# Mutating an antibody Fv against a DUF493 protein

The target is a DUF493 domain-containing protein from Campylobacterota.

Target sequence: MKELKDFDQKVKIEYPTIWRYKVIGENAKKTREAIESVTNRPTTITFSKQSNRGKYQSFNADIMVHSEEERENIYQELKAHKDVKMVL

Starting Fv, numbered sequentially along each chain: VH: QVQLVQSGAEVKKPGSSVKVSCKASGYVSLTSYVSWVRQAPGQGLEYLGIINPVSGYTNYNEKFKGRVTITADKSTSTAYMELSSLRSEDTAVYYCARQNVPTKKLPTNTDVWGQGTMVTVSS VL: DVVMTQSPLSLPVTLGQPASISCRSSQSLLHSNGFTYLYWFQQRPGQSPRRLIYKVSNRDSGVPDRFSGSGSGTDFTLKISRVEAEDVGVYYCMQNLQEPRTFGQGTKLEIK

Every structure and binding outcome here comes from computation rather than measurement.

## Variant 1

Heavy-chain L30S with light-chain F35E sharply reduces predicted binding against the starting Fv, the current lead. In CDR-H1, serine trades packing on target E77 for side-chain hydrogen bonds to N73 and E77. In CDR-L1, F35 lies across the target's helical R32, E33 and E36, whereas glutamate only grazes R32. Replacing that ring with an acid near two glutamates looks costly, though either mutation could contribute.

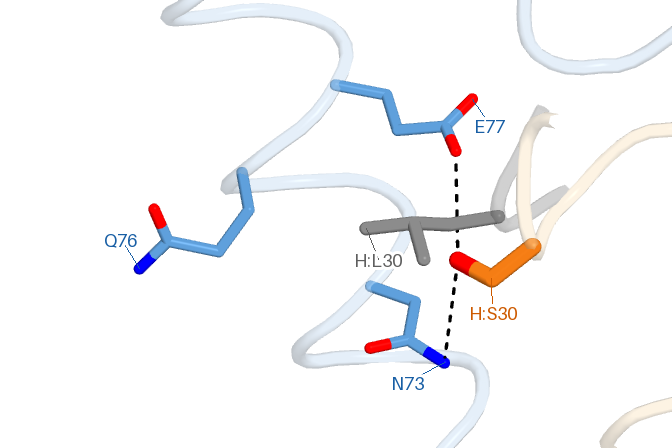
Heavy-chain L30S beside target N73, Q76 and E77, with the old side chain gray, the new one orange and target residues blue. Here and below, any dashes link polar atoms that lie close in one sampled model; the text follows the consensus of the predictions, so the two can differ.

## Variant 2

For heavy-chain Y33N with Y57K, the computed result is a loss of binding. Y33 in CDR-H1 rests against target loop residues N40 and R41; asparagine reaches only N40. In CDR-H2, lysine keeps Y57's contact with target H66 but loses its packing and hydrogen bond with R41. Both mutations thus withdraw from the same arginine, a plausible source of the loss.

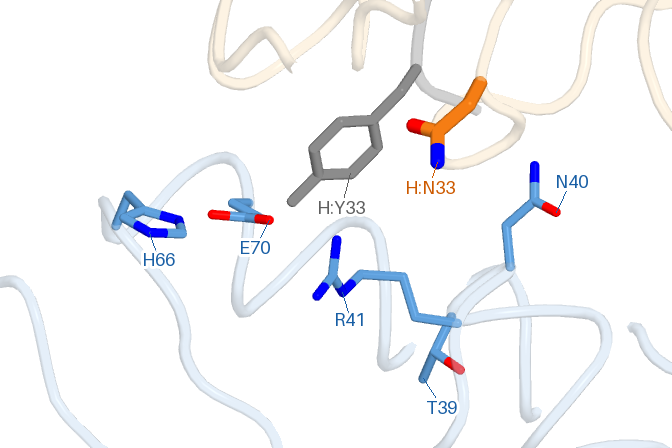
Heavy-chain Y33N with target T39, N40, R41, H66 and E70.

## Variant 3

Heavy-chain T31N is worth a look because it impairs predicted binding. This CDR-H1 threonine nestles among target V38, N73, I74 and E77, hydrogen-bonding to V38's backbone and, through its own backbone, to N40. Asparagine keeps N73 and I74 and makes a backbone bond to E77, but releases V38 and N40. The compact, branched side chain seems to fit better.

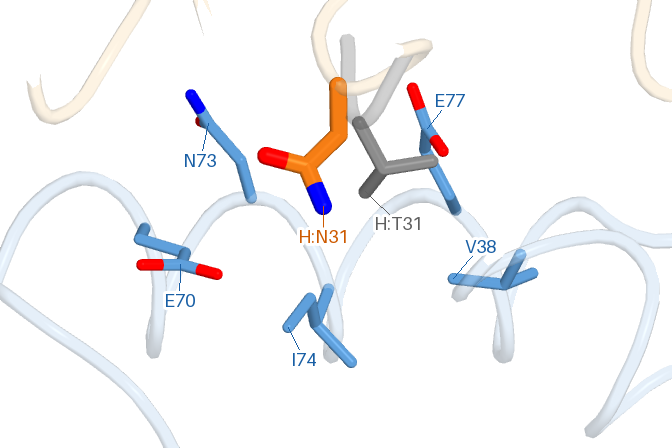
Heavy-chain T31N among target V38, E70, N73, I74 and E77.

## Variant 4

The predicted change in binding for heavy-chain N52D is a decrease. In CDR-H2, N52 donates a hydrogen bond to target E70. Aspartate has almost the same shape but no side-chain donor, and sets a negative charge beside that glutamate, so repulsion is the likely cost.

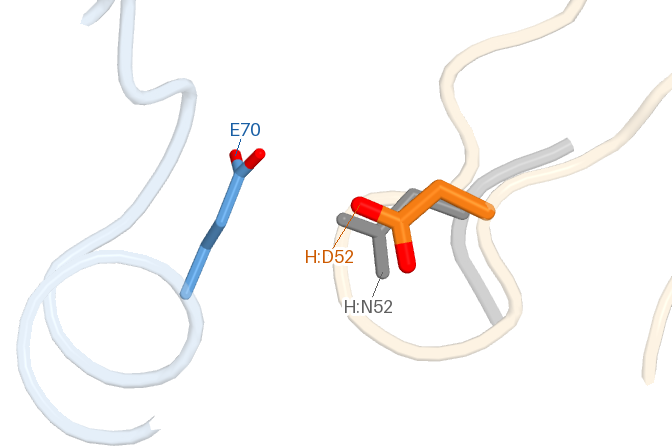
Heavy-chain N52D next to target E70.

## Variant 5

For heavy-chain V54L, the modelled strength of binding shrinks. This CDR-H2 valine touches target E69, while leucine meets N73 instead, one helical turn along. The extra length apparently relocates the contact without improving the fit.

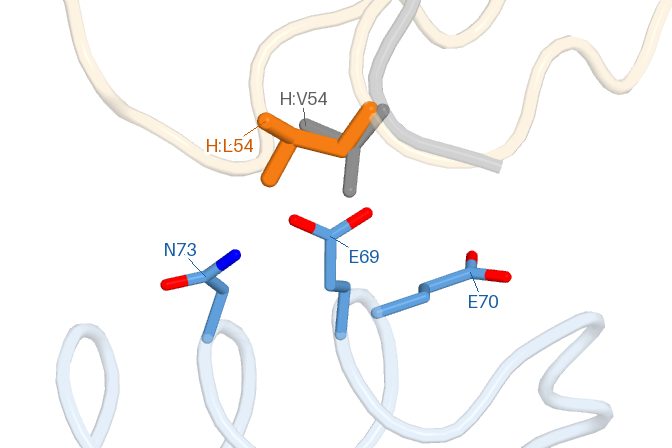
Heavy-chain V54L with target E69, E70 and N73.

## Variant 6

The effect of heavy-chain L30I with T31V, judged against the current lead, is a reduction in predicted binding. Isoleucine loses the packing against target E77. Valine preserves threonine's packing partners but neither hydrogen bond, to target V38 or N40, and the salt bridge from light-chain E99 to target R41 also disappears. The hydroxyl may matter here, although the pair does not isolate it.

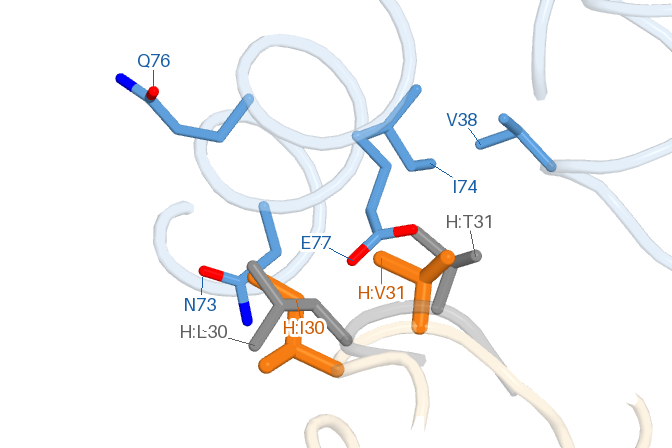
Heavy-chain L30I and T31V with target V38, N73, I74, Q76 and E77.

## Variant 7

For heavy-chain V28T with light-chain R101P, the computed result is a gain in binding. Position 28 in CDR-H1 has no stable target contact either way. In CDR-L3, proline gives up arginine's hydrogen bond to the backbone of target N40.

The surroundings shift: heavy-chain I50 now meets target N40 and heavy-chain V54 adds target E70 and N73, while heavy-chain L30 and T31 release target N73 and V38, respectively. The benefit may come from this reseating, with neither mutation separately responsible as far as we can establish. Both carry forward into the current lead.

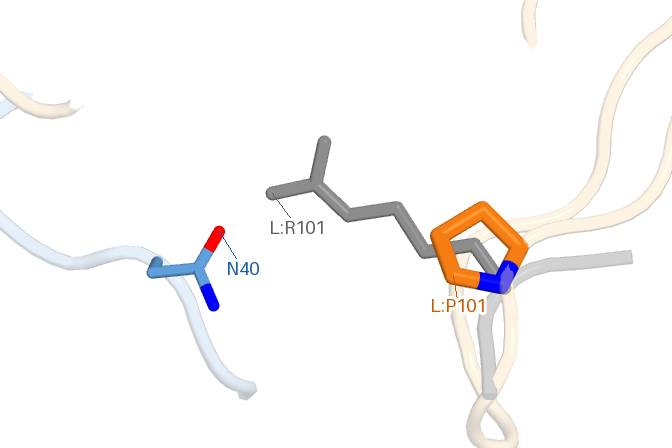
Light-chain R101P near target N40.

## Variant 8

Light-chain F35Q with K55N deserves a look because it severely impairs predicted binding. In the current lead, F35 covers target R32, E33 and E36, and K55 in CDR-L2 forms a salt bridge with E36. The variant cannot be placed reliably, so its contacts are unknown. Removing both the ring and the positive charge probably undermines the hold on this helix.

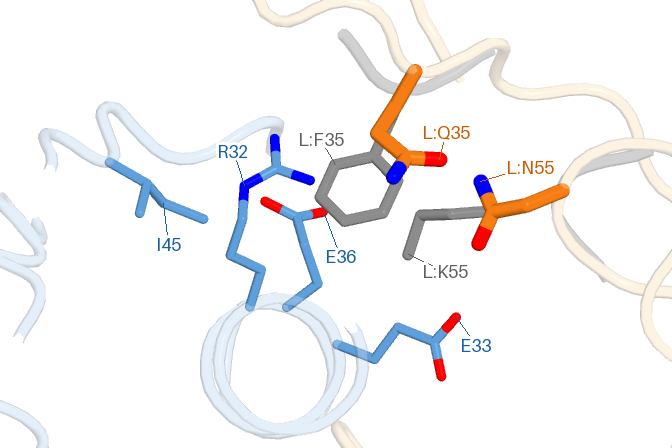
Light-chain F35Q and K55N, overlaid on the earlier design's pose, with target R32, E33, E36 and I45.

## Variant 9

Heavy-chain S32A registers a decrease in predicted binding. Serine and alanine at this CDR-H1 position both merely brush target E77, so the contacts do not explain the cost of removing the hydroxyl.

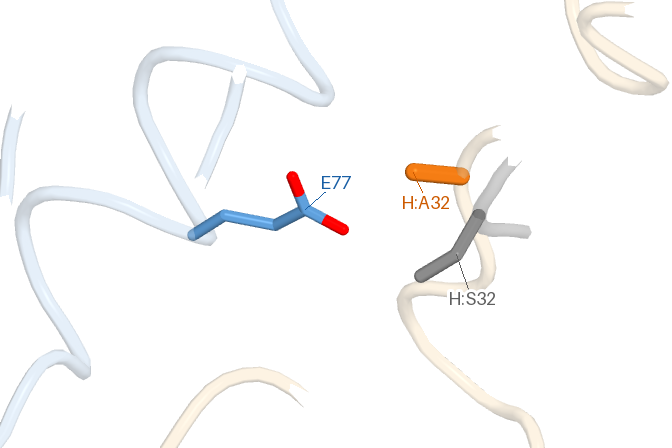
Heavy-chain S32A beside target E77.

## Variant 10

With heavy-chain P107K and light-chain N33Q, expected binding strength falls steeply. Lysine in CDR-H3 retains proline's contact with target K82, but brings like charges together and removes a backbone constraint. In CDR-L1, glutamine keeps the backbone bond to target R32 and loses the bond to T43's backbone, perhaps because it is one methylene too long. Either change could hurt.

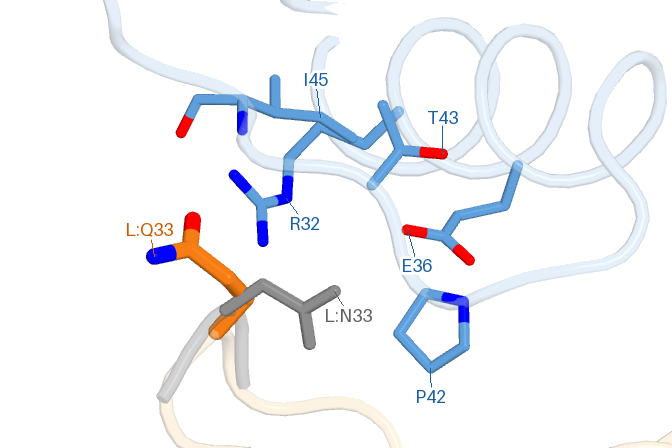
Light-chain N33Q with target R32, E36, P42, T43 and I45.

## Variant 11

The effect of heavy-chain S32D with light-chain K55Y is a large reduction in predicted binding. No dependable pose emerges, so we can only reason from the current lead. There, aspartate would add a negative charge near target E77, and tyrosine would eliminate the salt bridge to target E36. Both seem poorly suited to these acidic patches.

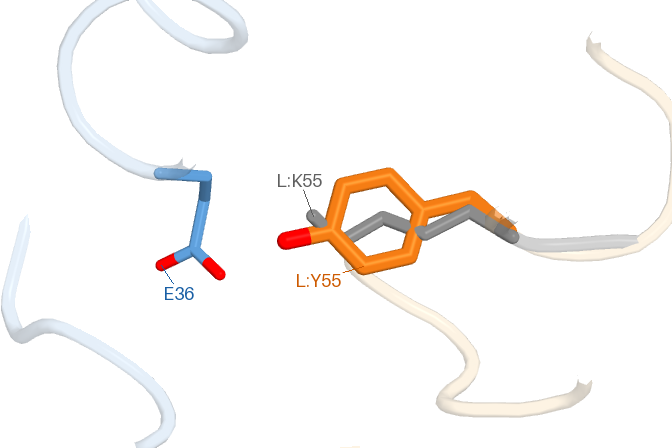
Light-chain K55Y, overlaid on the earlier design's pose, beside target E36.

## Variant 12

For heavy-chain T108E with light-chain P101W, the modelled result is a loss of binding. Position 108 in CDR-H3 makes no lasting target contact before or after. Tryptophan reaches target N40, which proline does not, but heavy-chain I50 loses that same partner. Target R41 also loses a backbone bond from light-chain L97 and packing from light-chain E99. The indole may win its contact at its neighbors' expense.

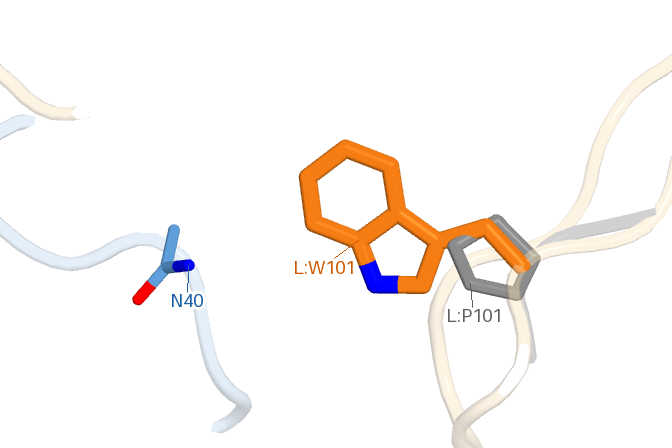
Light-chain P101W next to target N40.

## Variant 13

Light-chain N96W merits attention because it greatly weakens predicted binding. This CDR-L3 asparagine only skims target N40, R41 and P42, while tryptophan presses against N40 and makes a backbone hydrogen bond to R41. These added contacts do not explain the drop, though so much bulk may be hard to accommodate beside the loop.

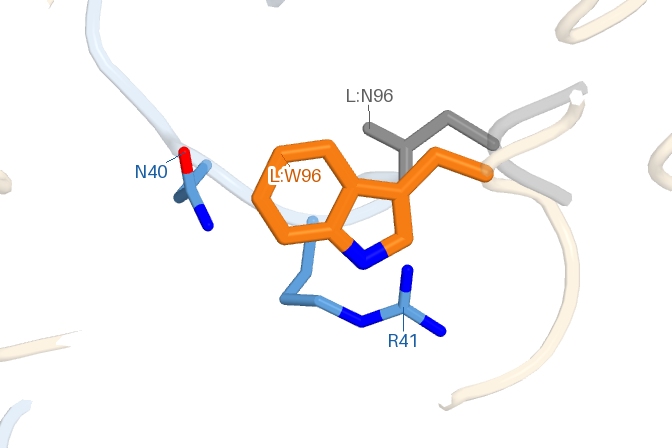
Light-chain N96W with target N40 and R41.

## Variant 14

The predicted change in binding for heavy-chain P53I is an increase. Neither residue at this CDR-H2 position holds a target contact. Elsewhere in the heavy chain, S32 gains a hydrogen bond to target N73, V101 meets target E77, N52 switches from hydrogen bonding to packing against target E70, and K104 loses its backbone bond to target A80. Releasing the proline's constraint may let the loops settle better along the helix. The mutation joins the current lead.

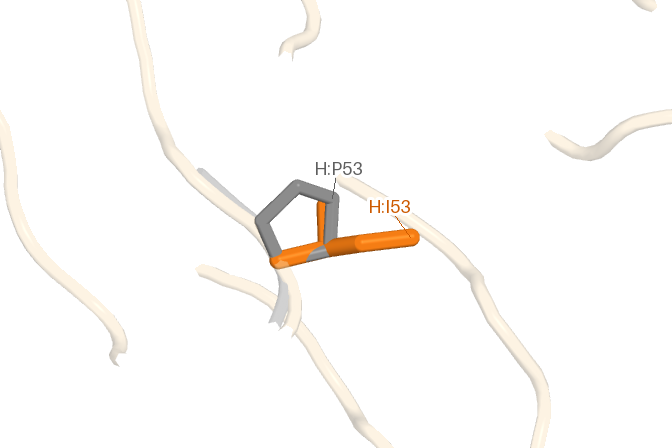
Heavy-chain P53I, with no target residue close enough to draw.

## Variant 15

With heavy-chain S32R and light-chain Y37T, computed binding strength drops sharply. Arginine exchanges serine's bonds to target N73 and E77 for salt bridges to E70 and E77, a bond to V38's backbone and contact with I74. Meanwhile, heavy-chain N52 and S55 lose target E70. In CDR-L1, threonine retains target P42 but loses tyrosine's packing and hydrogen bond with E36. The new salt bridges apparently cannot offset the combined disruption.

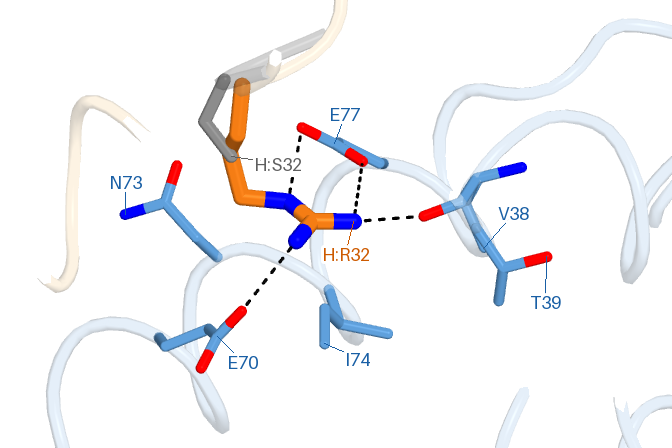
Heavy-chain S32R among target V38, T39, E70, N73, I74 and E77.

## Variant 16

The effect of heavy-chain P107L is a reduction in predicted binding. Both residues lie against target K82, and heavy-chain K104 even gains bonds to the target backbone at K79 and A80, so contacts offer no explanation. Proline's rigidity may help shape CDR-H3, which would also fit the variant carrying P107K.

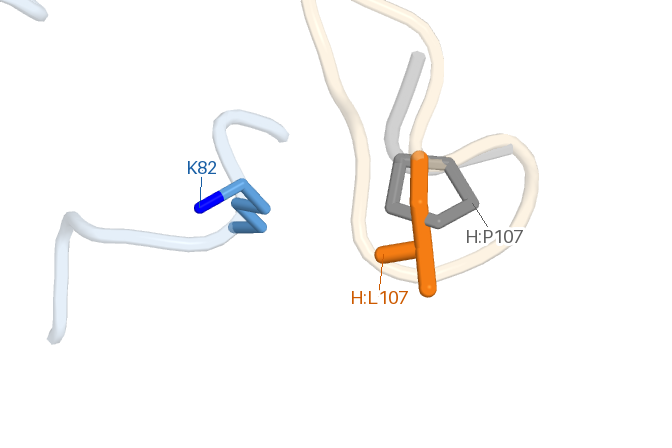
Heavy-chain P107L beside target K82.

## Variant 17

For heavy-chain T108E alone, predicted binding is roughly on a par with the current lead. Neither side chain engages the target consistently, and the mutation is not retained. This points toward light-chain P101W as the liability in variant 12, although the background now includes heavy-chain P53I.

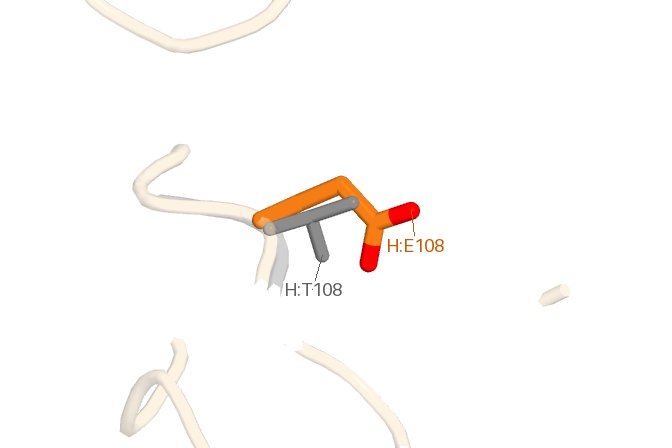
Heavy-chain T108E, with no target residue near enough to show.

## Variant 18

Heavy-chain S55E with Q99Y registers a large decrease in predicted binding. S55 in CDR-H2 fits against target H66 and E70 and hydrogen-bonds to the latter. Glutamate keeps only the E70 packing, putting acid against acid. That is a plausible penalty, but position 99 in CDR-H3, without a stable target contact in either form, could contribute indirectly.

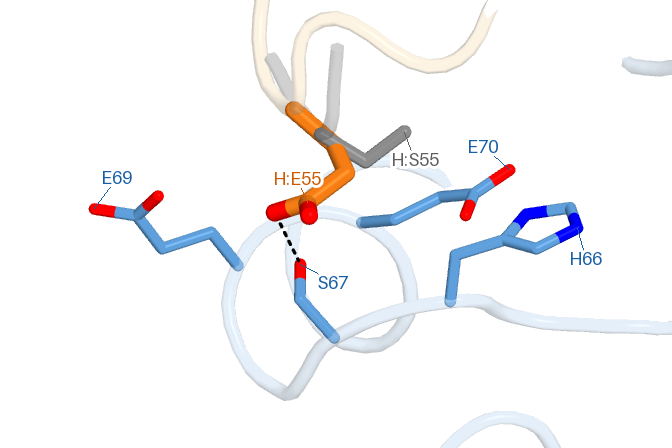
Heavy-chain S55E with target H66, S67, E69 and E70.

## The final design

The best design is variant 14, carrying heavy-chain V28T and P53I and light-chain R101P. It is predicted to bind far better than the starting Fv, although none of the three new residues makes a stable target contact.

Final sequence: VH: QVQLVQSGAEVKKPGSSVKVSCKASGYTSLTSYVSWVRQAPGQGLEYLGIINIVSGYTNYNEKFKGRVTITADKSTSTAYMELSSLRSEDTAVYYCARQNVPTKKLPTNTDVWGQGTMVTVSS VL: DVVMTQSPLSLPVTLGQPASISCRSSQSLLHSNGFTYLYWFQQRPGQSPRRLIYKVSNRDSGVPDRFSGSGSGTDFTLKISRVEAEDVGVYYCMQNLQEPPTFGQGTKLEIK

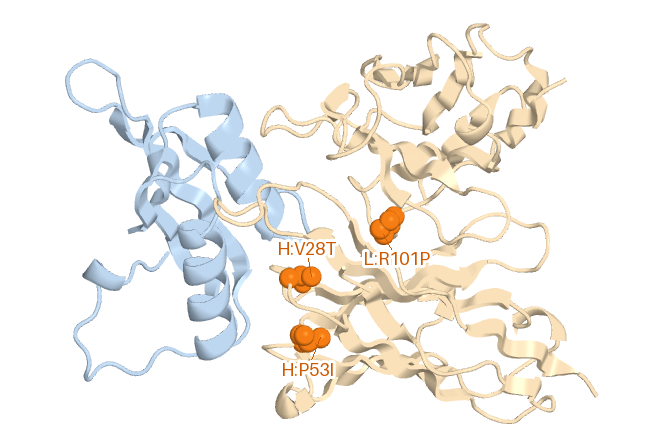
The final complex, with the target pale blue, the binder pale orange and side chains that differ from the start as orange spheres.

## What this target wants

Along the target helix bearing E69, E70, N73 and E77, the predictions favor compact, uncharged heavy-chain residues: hydroxyl donors at S32 and S55, an amide at N52 and a short hydrophobe at V54. At target R32, E33 and E36, they favor the light-chain combination of aromatic F35, hydrogen-bonding Y37 and positive K55, with the short amide of light-chain N33 reaching the backbone of target T43.

The target's N40–P42 loop is held in the model by heavy-chain Y33 and I50 and by light-chain H31, L97 and E99, whose carboxylate pairs with target R41. CDR-H3 covers target A80–K82, with proline preferred at heavy-chain 107.

The predictions disfavor acids facing the target's glutamates, tryptophan at light-chain 96 or 101, and replacing contacting aromatics with smaller polar residues, though several of these inferences rest on paired mutations. They favor preserving the direct contacts while adjusting supporting positions, where a mutation may improve how the loops sit.